Interviewer: The target is a cyclic-phosphate processing receiver domain-containing protein from Pseudomonadota: MWLLIDDVRDLNADAIARTPEAGQRLLASGPWACLCLDHDLGTDQTGLDVLHWAIGHDCLPQRVQLVTTNLTARSKMAAALHAAGYNSADGLNFKHTDGVNS

The starting binder is this nanobody, numbered sequentially along its chain: EVQLVESGGGLVQPGGSLTLSCAASGFTVSNRASAWYRQAPGKKRELVAGINWRGRPNYMDSVKGRFTISRDNAKNSVYLQMNSLRAEDTAVYYCAAIAEDDYRGYYWGQGTLVTVSS

Co-folded model of the target and the binder:
Amino acid sequence: MWLLIDDVRDLNADAIARTPEAGQRLLASGPWACLCLDHDLGTDQTGLDVLHWAIGHDCLPQRVQLVTTNLTARSKMAAALHAAGYNSADGLNFKHTDGVNS
Amino acid sequence: EVQLVESGGGLVQPGGSLTLSCAASGFTVSNRASAWYRQAPGKKRELVAGINWRGRPNYMDSVKGRFTISRDNAKNSVYLQMNSLRAEDTAVYYCAAIAEDDYRGYYWGQGTLVTVSS
Repeated sequence: MWLLIDDVRDLNADAIARTPEAGQRLLASGPWACLCLDHDLGTDQTGLDVLHWAIGHDCLPQRVQLVTTNLTARSKMAAALHAAGYNSADGLNFKHTDGVNS
Repeated sequence: EVQLVESGGGLVQPGGSLTLSCAASGFTVSNRASAWYRQAPGKKRELVAGINWRGRPNYMDSVKGRFTISRDNAKNSVYLQMNSLRAEDTAVYYCAAIAEDDYRGYYWGQGTLVTVSS
């Protein structure tokens, strides 16, 4: 179950939200294994705003893939994910490491 | 080998209660997004309740306030408490869990029948 939040692209996902509001509704009605998240969503709300919202509502999937090419935005989103307990080896694919192994 | 086994279905009167159980074997439900789906005759299978990898529940609108999903890591099980049952809740209920390998597959149970009838 992969959710893509991207206003333009069609990636291989099980559901696609084209707006931040649709993305928030879908995130809240999971379950989702992975969120693929773009930053520029064509609105005042950005992918970073959706990410903060999902963390605060405890509906962020265990895996998050950043699909933005905006390096400044990606760095900010990566910092938010690190602060929420996610880690990545490539700065694009994040997984929560404090989810108990076993 | 991976298995999900639902139990607890049966015949109940409107306004009654049932607890569905879903026992997992071959994998753990800990930190694993899981859900209950249902399918009534002639209808598409629909998501009833989900529980995310951290344990946060979500519900379809028609069951909010009546149904509660929960996960018991020690018993390796997922539950659905159904209260204030209505005729429209009649369906086969399926337990599902996200398959670990590529996060695109699901493990499914065989289903348990719930009939709400006067």

Designer: Every structure and outcome we discuss is a computed prediction, plausible but unconfirmed by measurement.

Interviewer: Is the binder swap N58L expected to enhance or reduce affinity?

Designer: It is expected to reduce it sharply. N58, in CDR2, rests against the target's S29, and with leucine the model finds no reliable binding arrangement. A purely hydrophobic side chain may suit that polar neighbor poorly.

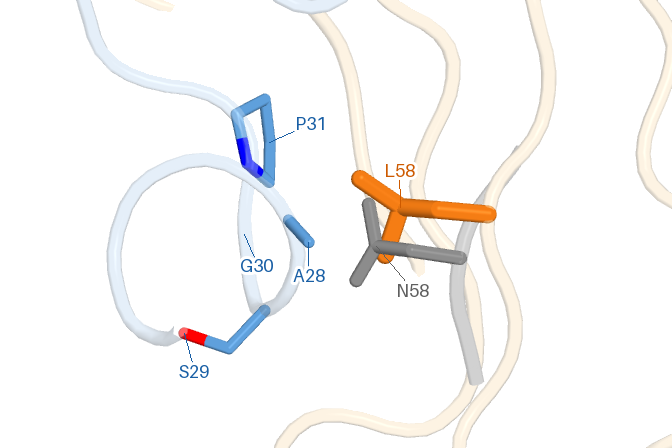
N58L beside target A28, S29, G30 and P31, with the old side chain gray, the new one orange and target residues blue. In every panel, a dashed line is a polar contact in that particular model; the text follows the consensus of the predictions, so the two can differ.

Interviewer: What happens to binding if we go with Y103E?

Designer: Nothing really; predicted binding is roughly unchanged, so we keep tyrosine. In CDR3, it lies against target A33 and R63 and makes a backbone hydrogen bond with target M1. Glutamate only grazes the target's M1 and W2, but binder R104 takes over the backbone bond, which may offset the loss.

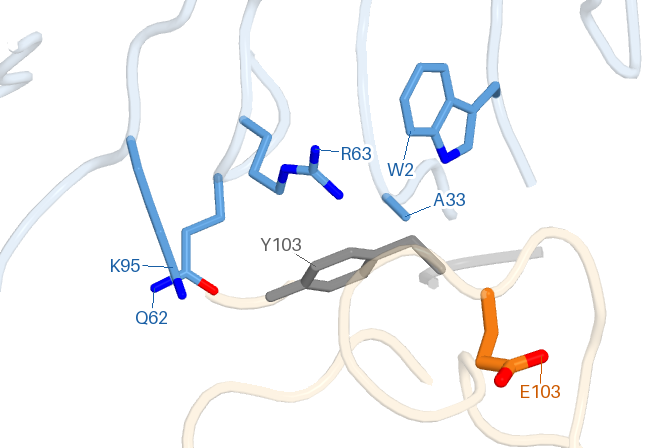
Y103E with target W2, A33, Q62, R63 and K95.

Interviewer: True or false: S34D with Y106P would boost affinity.

Designer: False; predicted affinity falls steeply. Beforehand, S34 in CDR1 skims target P31, and Y106 in CDR3 leans on target M1. The mutant has no dependable placement. Either the added charge or proline's backbone constraint could be responsible.

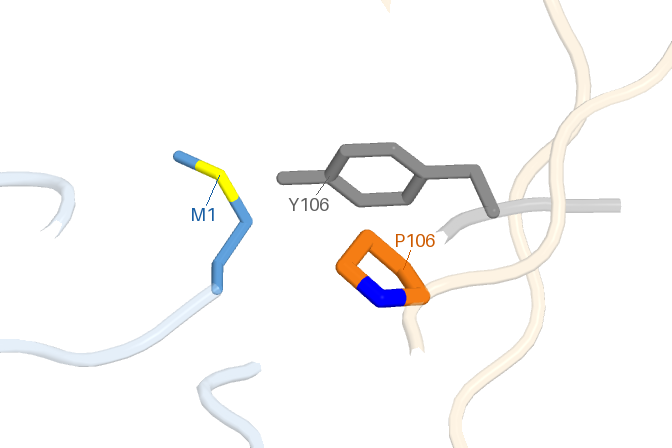
Y106P next to target M1.

Interviewer: Tell me if N58H compromises binding.

Designer: Yes, modelled binding is badly compromised. Asparagine's contact with target S29 again gives way to an uncertain complex. Histidine is polar, so hydrophobicity cannot explain both swaps here. Asparagine's compact shape and particular hydrogen-bonding geometry may be what matters.

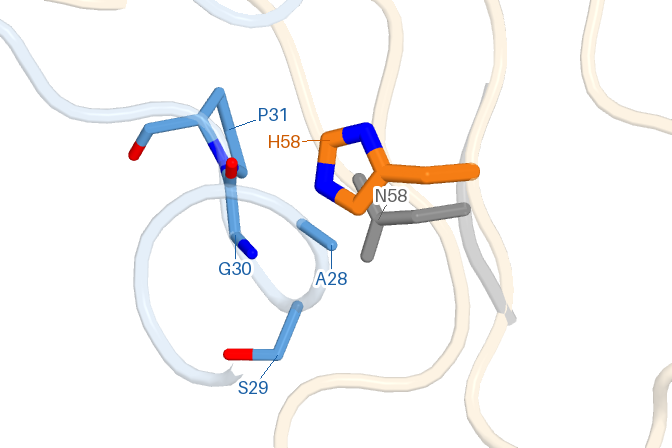
N58H beside the target loop around S29 and G30.

Interviewer: Is Y106F expected to be affinity-enhancing or affinity-reducing?

Designer: Expected to be enhancing, and this mutant becomes the working design. Without its hydroxyl, the ring keeps target M1 and also reaches target P31, nonpolar partners that plausibly favor phenylalanine.

Nearby, binder I98 meets target M1, and the backbone bond to M1 passes from binder Y103 to R104. Target R63 loses binder Y103 but gains a salt bridge with binder D101, while R104 gives up its bridge to target D14.

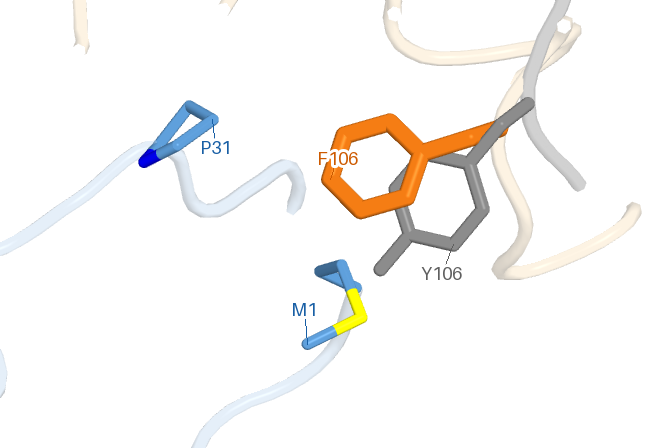
Y106F with target M1 and P31.

Interviewer: What happens to binding with R54S?

Designer: It is predicted to get much weaker. R54, in CDR2, forms a salt bridge with target D58, and the serine mutant has no convincing fit. Serine is short and neutral, so the lost reach or positive charge probably matters.

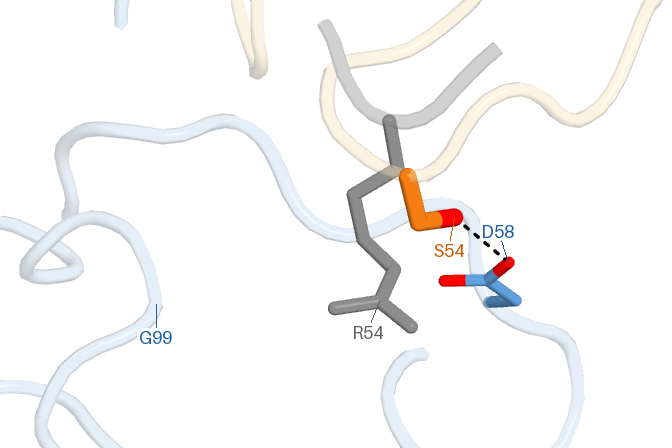
R54S with target D58 and G99.

Interviewer: True or false: N52Y together with I98A would raise affinity.

Designer: True, computed affinity rises greatly, and both enter the working design. In CDR2, N52 hydrogen-bonds to the backbone of target D58. Tyrosine instead bonds to the target backbone at L27, A28 and G30, with its ring against G30, P31 and C59. In CDR3, alanine keeps isoleucine's contact with target A33 but lets go of target M1.

The binder also shifts. Its R54, E100 and Y103 gain contacts with target H96, R63 and C34, respectively, while its N58, D101 and R104 lose interactions with target S29, R63 and N12. Tyrosine's fit looks persuasive, but neither swap can take sole credit.

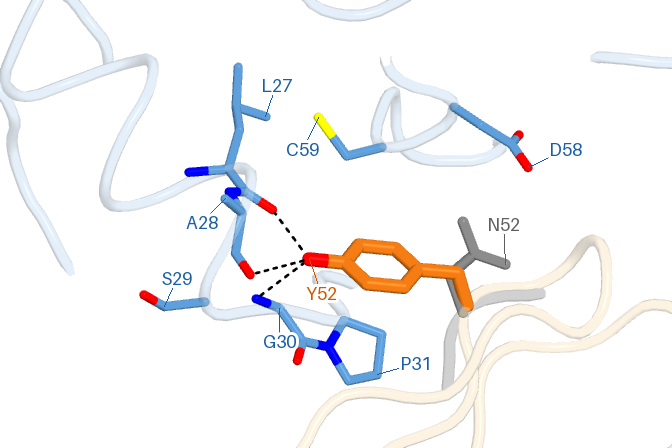
N52Y among target L27, A28, G30, P31, D58 and C59.

Interviewer: Tell me if Y103W compromises binding.

Designer: It doesn't; it strengthens predicted binding and joins the working design. Tyrosine now lies against target C34, R63 and Q65. Tryptophan leaves C34, keeps the others, extends to target N93, F94 and K95, and hydrogen-bonds through its backbone to R63. Its broader ring probably covers this surface better, even though binder R32 ends up near the similarly charged R63.

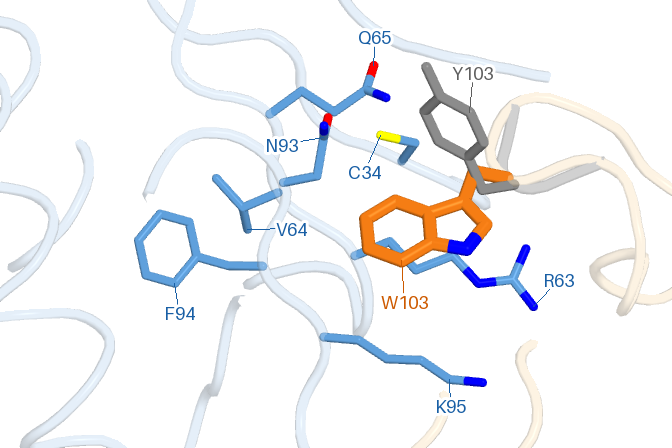
Y103W with target C34, R63, Q65, N93, F94 and K95.

Interviewer: Should we expect Y52W to enhance affinity or reduce it?

Designer: We expect a reduction. Tryptophan still covers target G30, P31 and C59 and adds L27 and P61, but tyrosine's hydrogen bonds to the target backbone disappear. Binder A35 and L47 also come away from P31. Extra ring surface apparently cannot repay those losses.

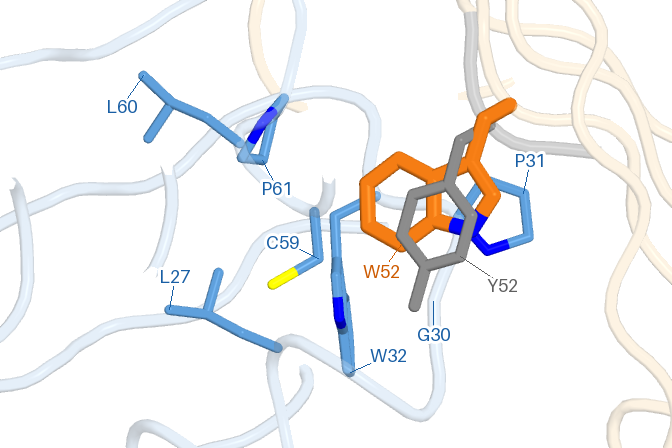
Y52W with target L27, G30, P31, C59 and P61.

Interviewer: What happens if we go with N31Y and W103D?

Designer: Binding gets far weaker in the model. In CDR1, N31 scarcely reaches the target, whereas tyrosine meets target H96 and makes a backbone hydrogen bond to target Q62. Aspartate at 103, however, merely brushes target R63, abandoning tryptophan's broad patch. That loss is a likely cause, though the pairing leaves it unproven.

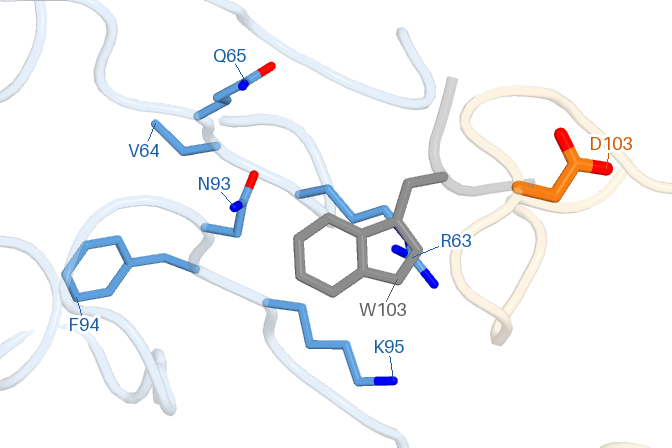
W103D with target R63, Q65, N93, F94 and K95.

Interviewer: True or false: A98V would boost the binder's affinity.

Designer: False; predicted affinity goes down. Both side chains touch target A33, so the local contacts don't explain it. Binder W53 loses target P61, hinting that branched valine may nudge the binder out of position.

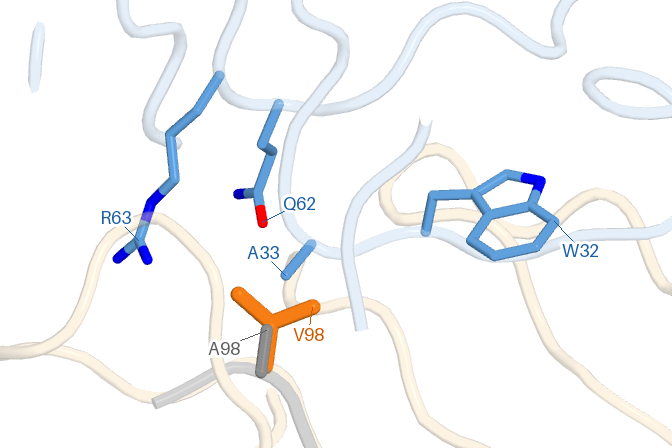
A98V with target W32, A33, Q62 and R63.

Interviewer: Tell me if A99P plus R104E compromises binding.

Designer: Yes, severely, according to the prediction. In CDR3, A99 makes a backbone hydrogen bond to target R63, which is lost with proline. R104 bonds to target M1 and Q65 and lies along target W2 and C34, whereas glutamate hardly reaches W2. Proline lacks a backbone NH, and glutamate shortens the side chain and reverses its charge, so either could hurt.

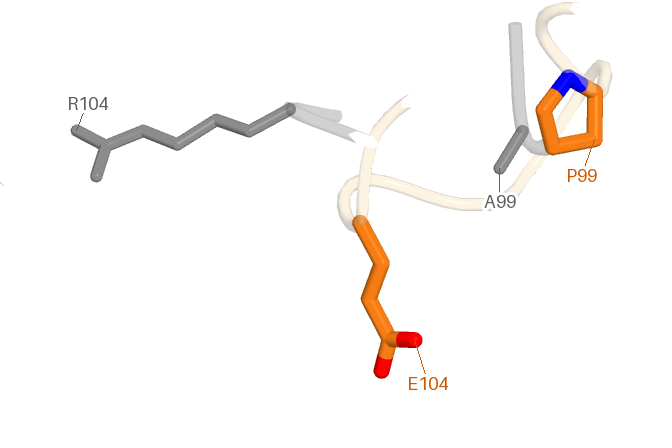
R104E and A99P, with the old binder laid onto the new pose and no target residue close enough to draw.

Interviewer: Is F106I expected to enhance or reduce affinity?

Designer: It is expected to reduce it greatly. Phenylalanine now spans target M1, W32 and A33, while isoleucine retains only M1. Binder Y37 also loses its contact with M1, and binder R104 its backbone bond there. Being hydrophobic seems insufficient without the flat ring's reach.

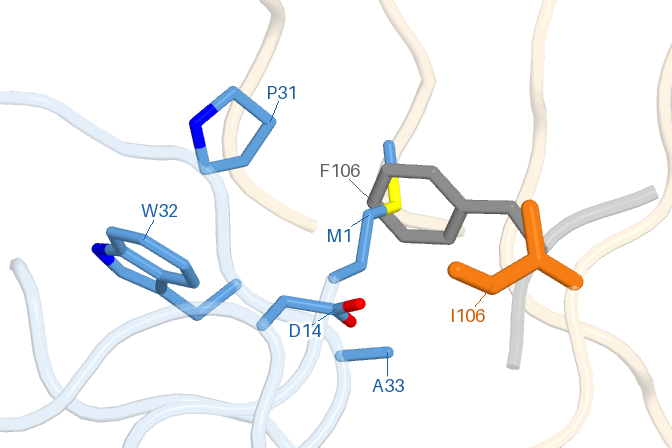
F106I with target M1, P31, W32 and A33.

Interviewer: What happens to binding with W53N and G105V?

Designer: Predicted binding gets much weaker. W53, in CDR2, hydrogen-bonds to the backbone of target L60 and covers target P61, Q62 and H96. Asparagine keeps Q62 and bonds to H96 but loses L60 and P61. In CDR3, position 105 only skims target M1 and A33 either way, although valine could strain a loop shaped around glycine. Their effects can't be separated.

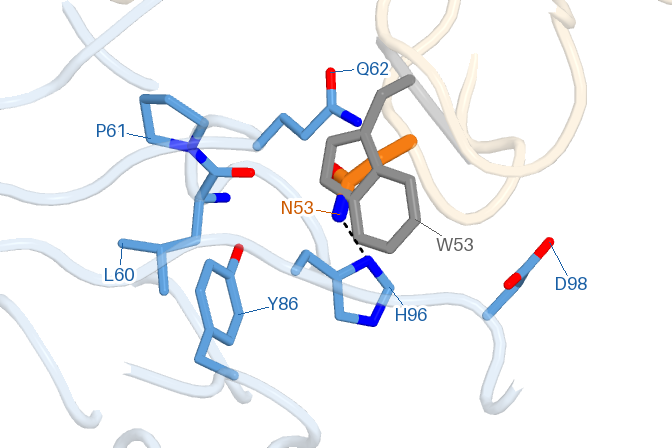
W53N with target L60, P61, Q62 and H96.

Interviewer: True or false: G50M would increase affinity.

Designer: False; modelled affinity drops sharply. G50, in CDR2, is just within reach of target P31, and the mutant has no trustworthy bound arrangement. There may simply be no room for a long side chain.

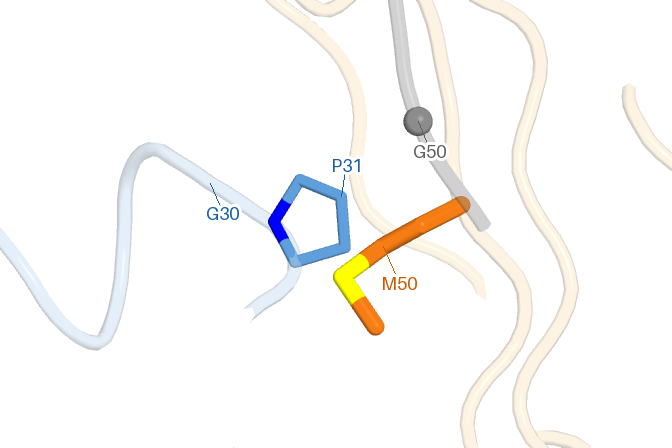
G50M beside target G30 and P31.

Interviewer: Tell me if Y52F with R104S compromises binding.

Designer: Yes, predicted binding suffers heavily. Phenylalanine stays against target G30, P31 and C59 but, lacking the hydroxyl, loses tyrosine's hydrogen bonds. Serine makes no lasting contact where arginine engages target M1, W2, C34 and Q65. Both losses may contribute.

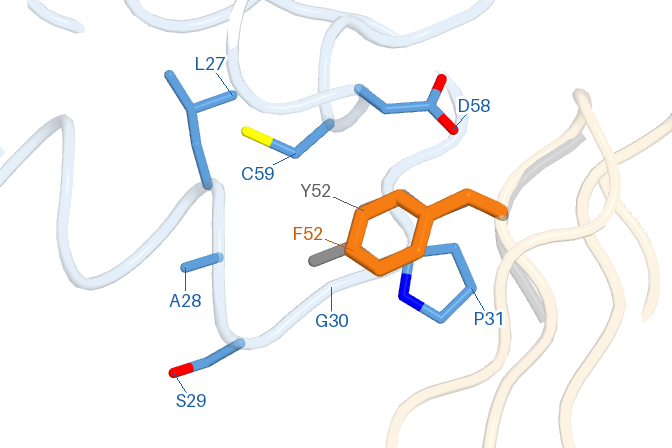
Y52F with target L27, A28, G30, P31 and C59.

Interviewer: Is R54K expected to be affinity-enhancing or affinity-reducing?

Designer: Expected to be neither, so arginine stays. In the working design it forms a salt bridge with target D98, while lysine only grazes target D58. That particular bridge seems dispensable. Given the serine result, a long, positive side chain near these acidic residues may be enough.

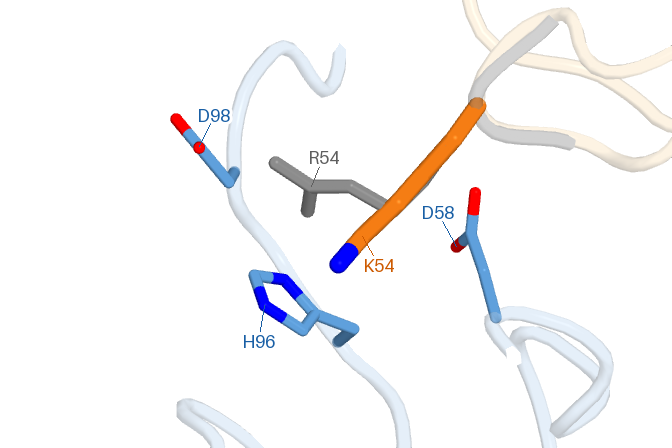
R54K with target D58, H96 and D98.

Interviewer: Which design comes out best overall?

Designer: The one carrying N52Y, I98A, Y103W and Y106F, which has a confidently modelled interface and is predicted to bind far better than the start: EVQLVESGGGLVQPGGSLTLSCAASGFTVSNRASAWYRQAPGKKRELVAGIYWRGRPNYMDSVKGRFTISRDNAKNSVYLQMNSLRAEDTAVYYCAAAAEDDWRGFYWGQGTLVTVSS

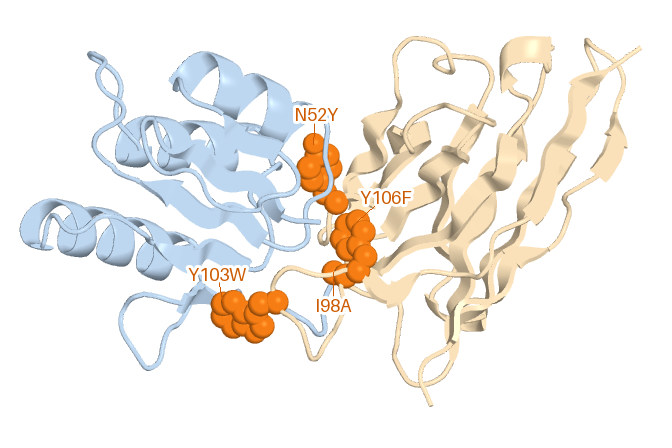
The whole final complex, with the target pale blue, the binder pale orange and side chains that differ from the start as orange spheres.

Interviewer: What does this target want from a binder?

Designer: The predictions favor aromatic side chains matched to their patches. At binder position 52, tyrosine offers a ring for target P31 and a hydroxyl for the nearby backbone. At 103, tryptophan stretches from target R63 to K95, and at 106, phenylalanine fits target M1, W32 and A33.

They also favor asparagine at binder position 58, arginine or lysine at 54, and small residues at 50 and 98. Binder W53 and R104 look worth keeping, though that evidence comes from paired swaps. They argue against adding bulk at the small positions, shrinking 54 to serine, or treating hydrophobic residues as interchangeable, and, less certainly, against proline at 99 or 106.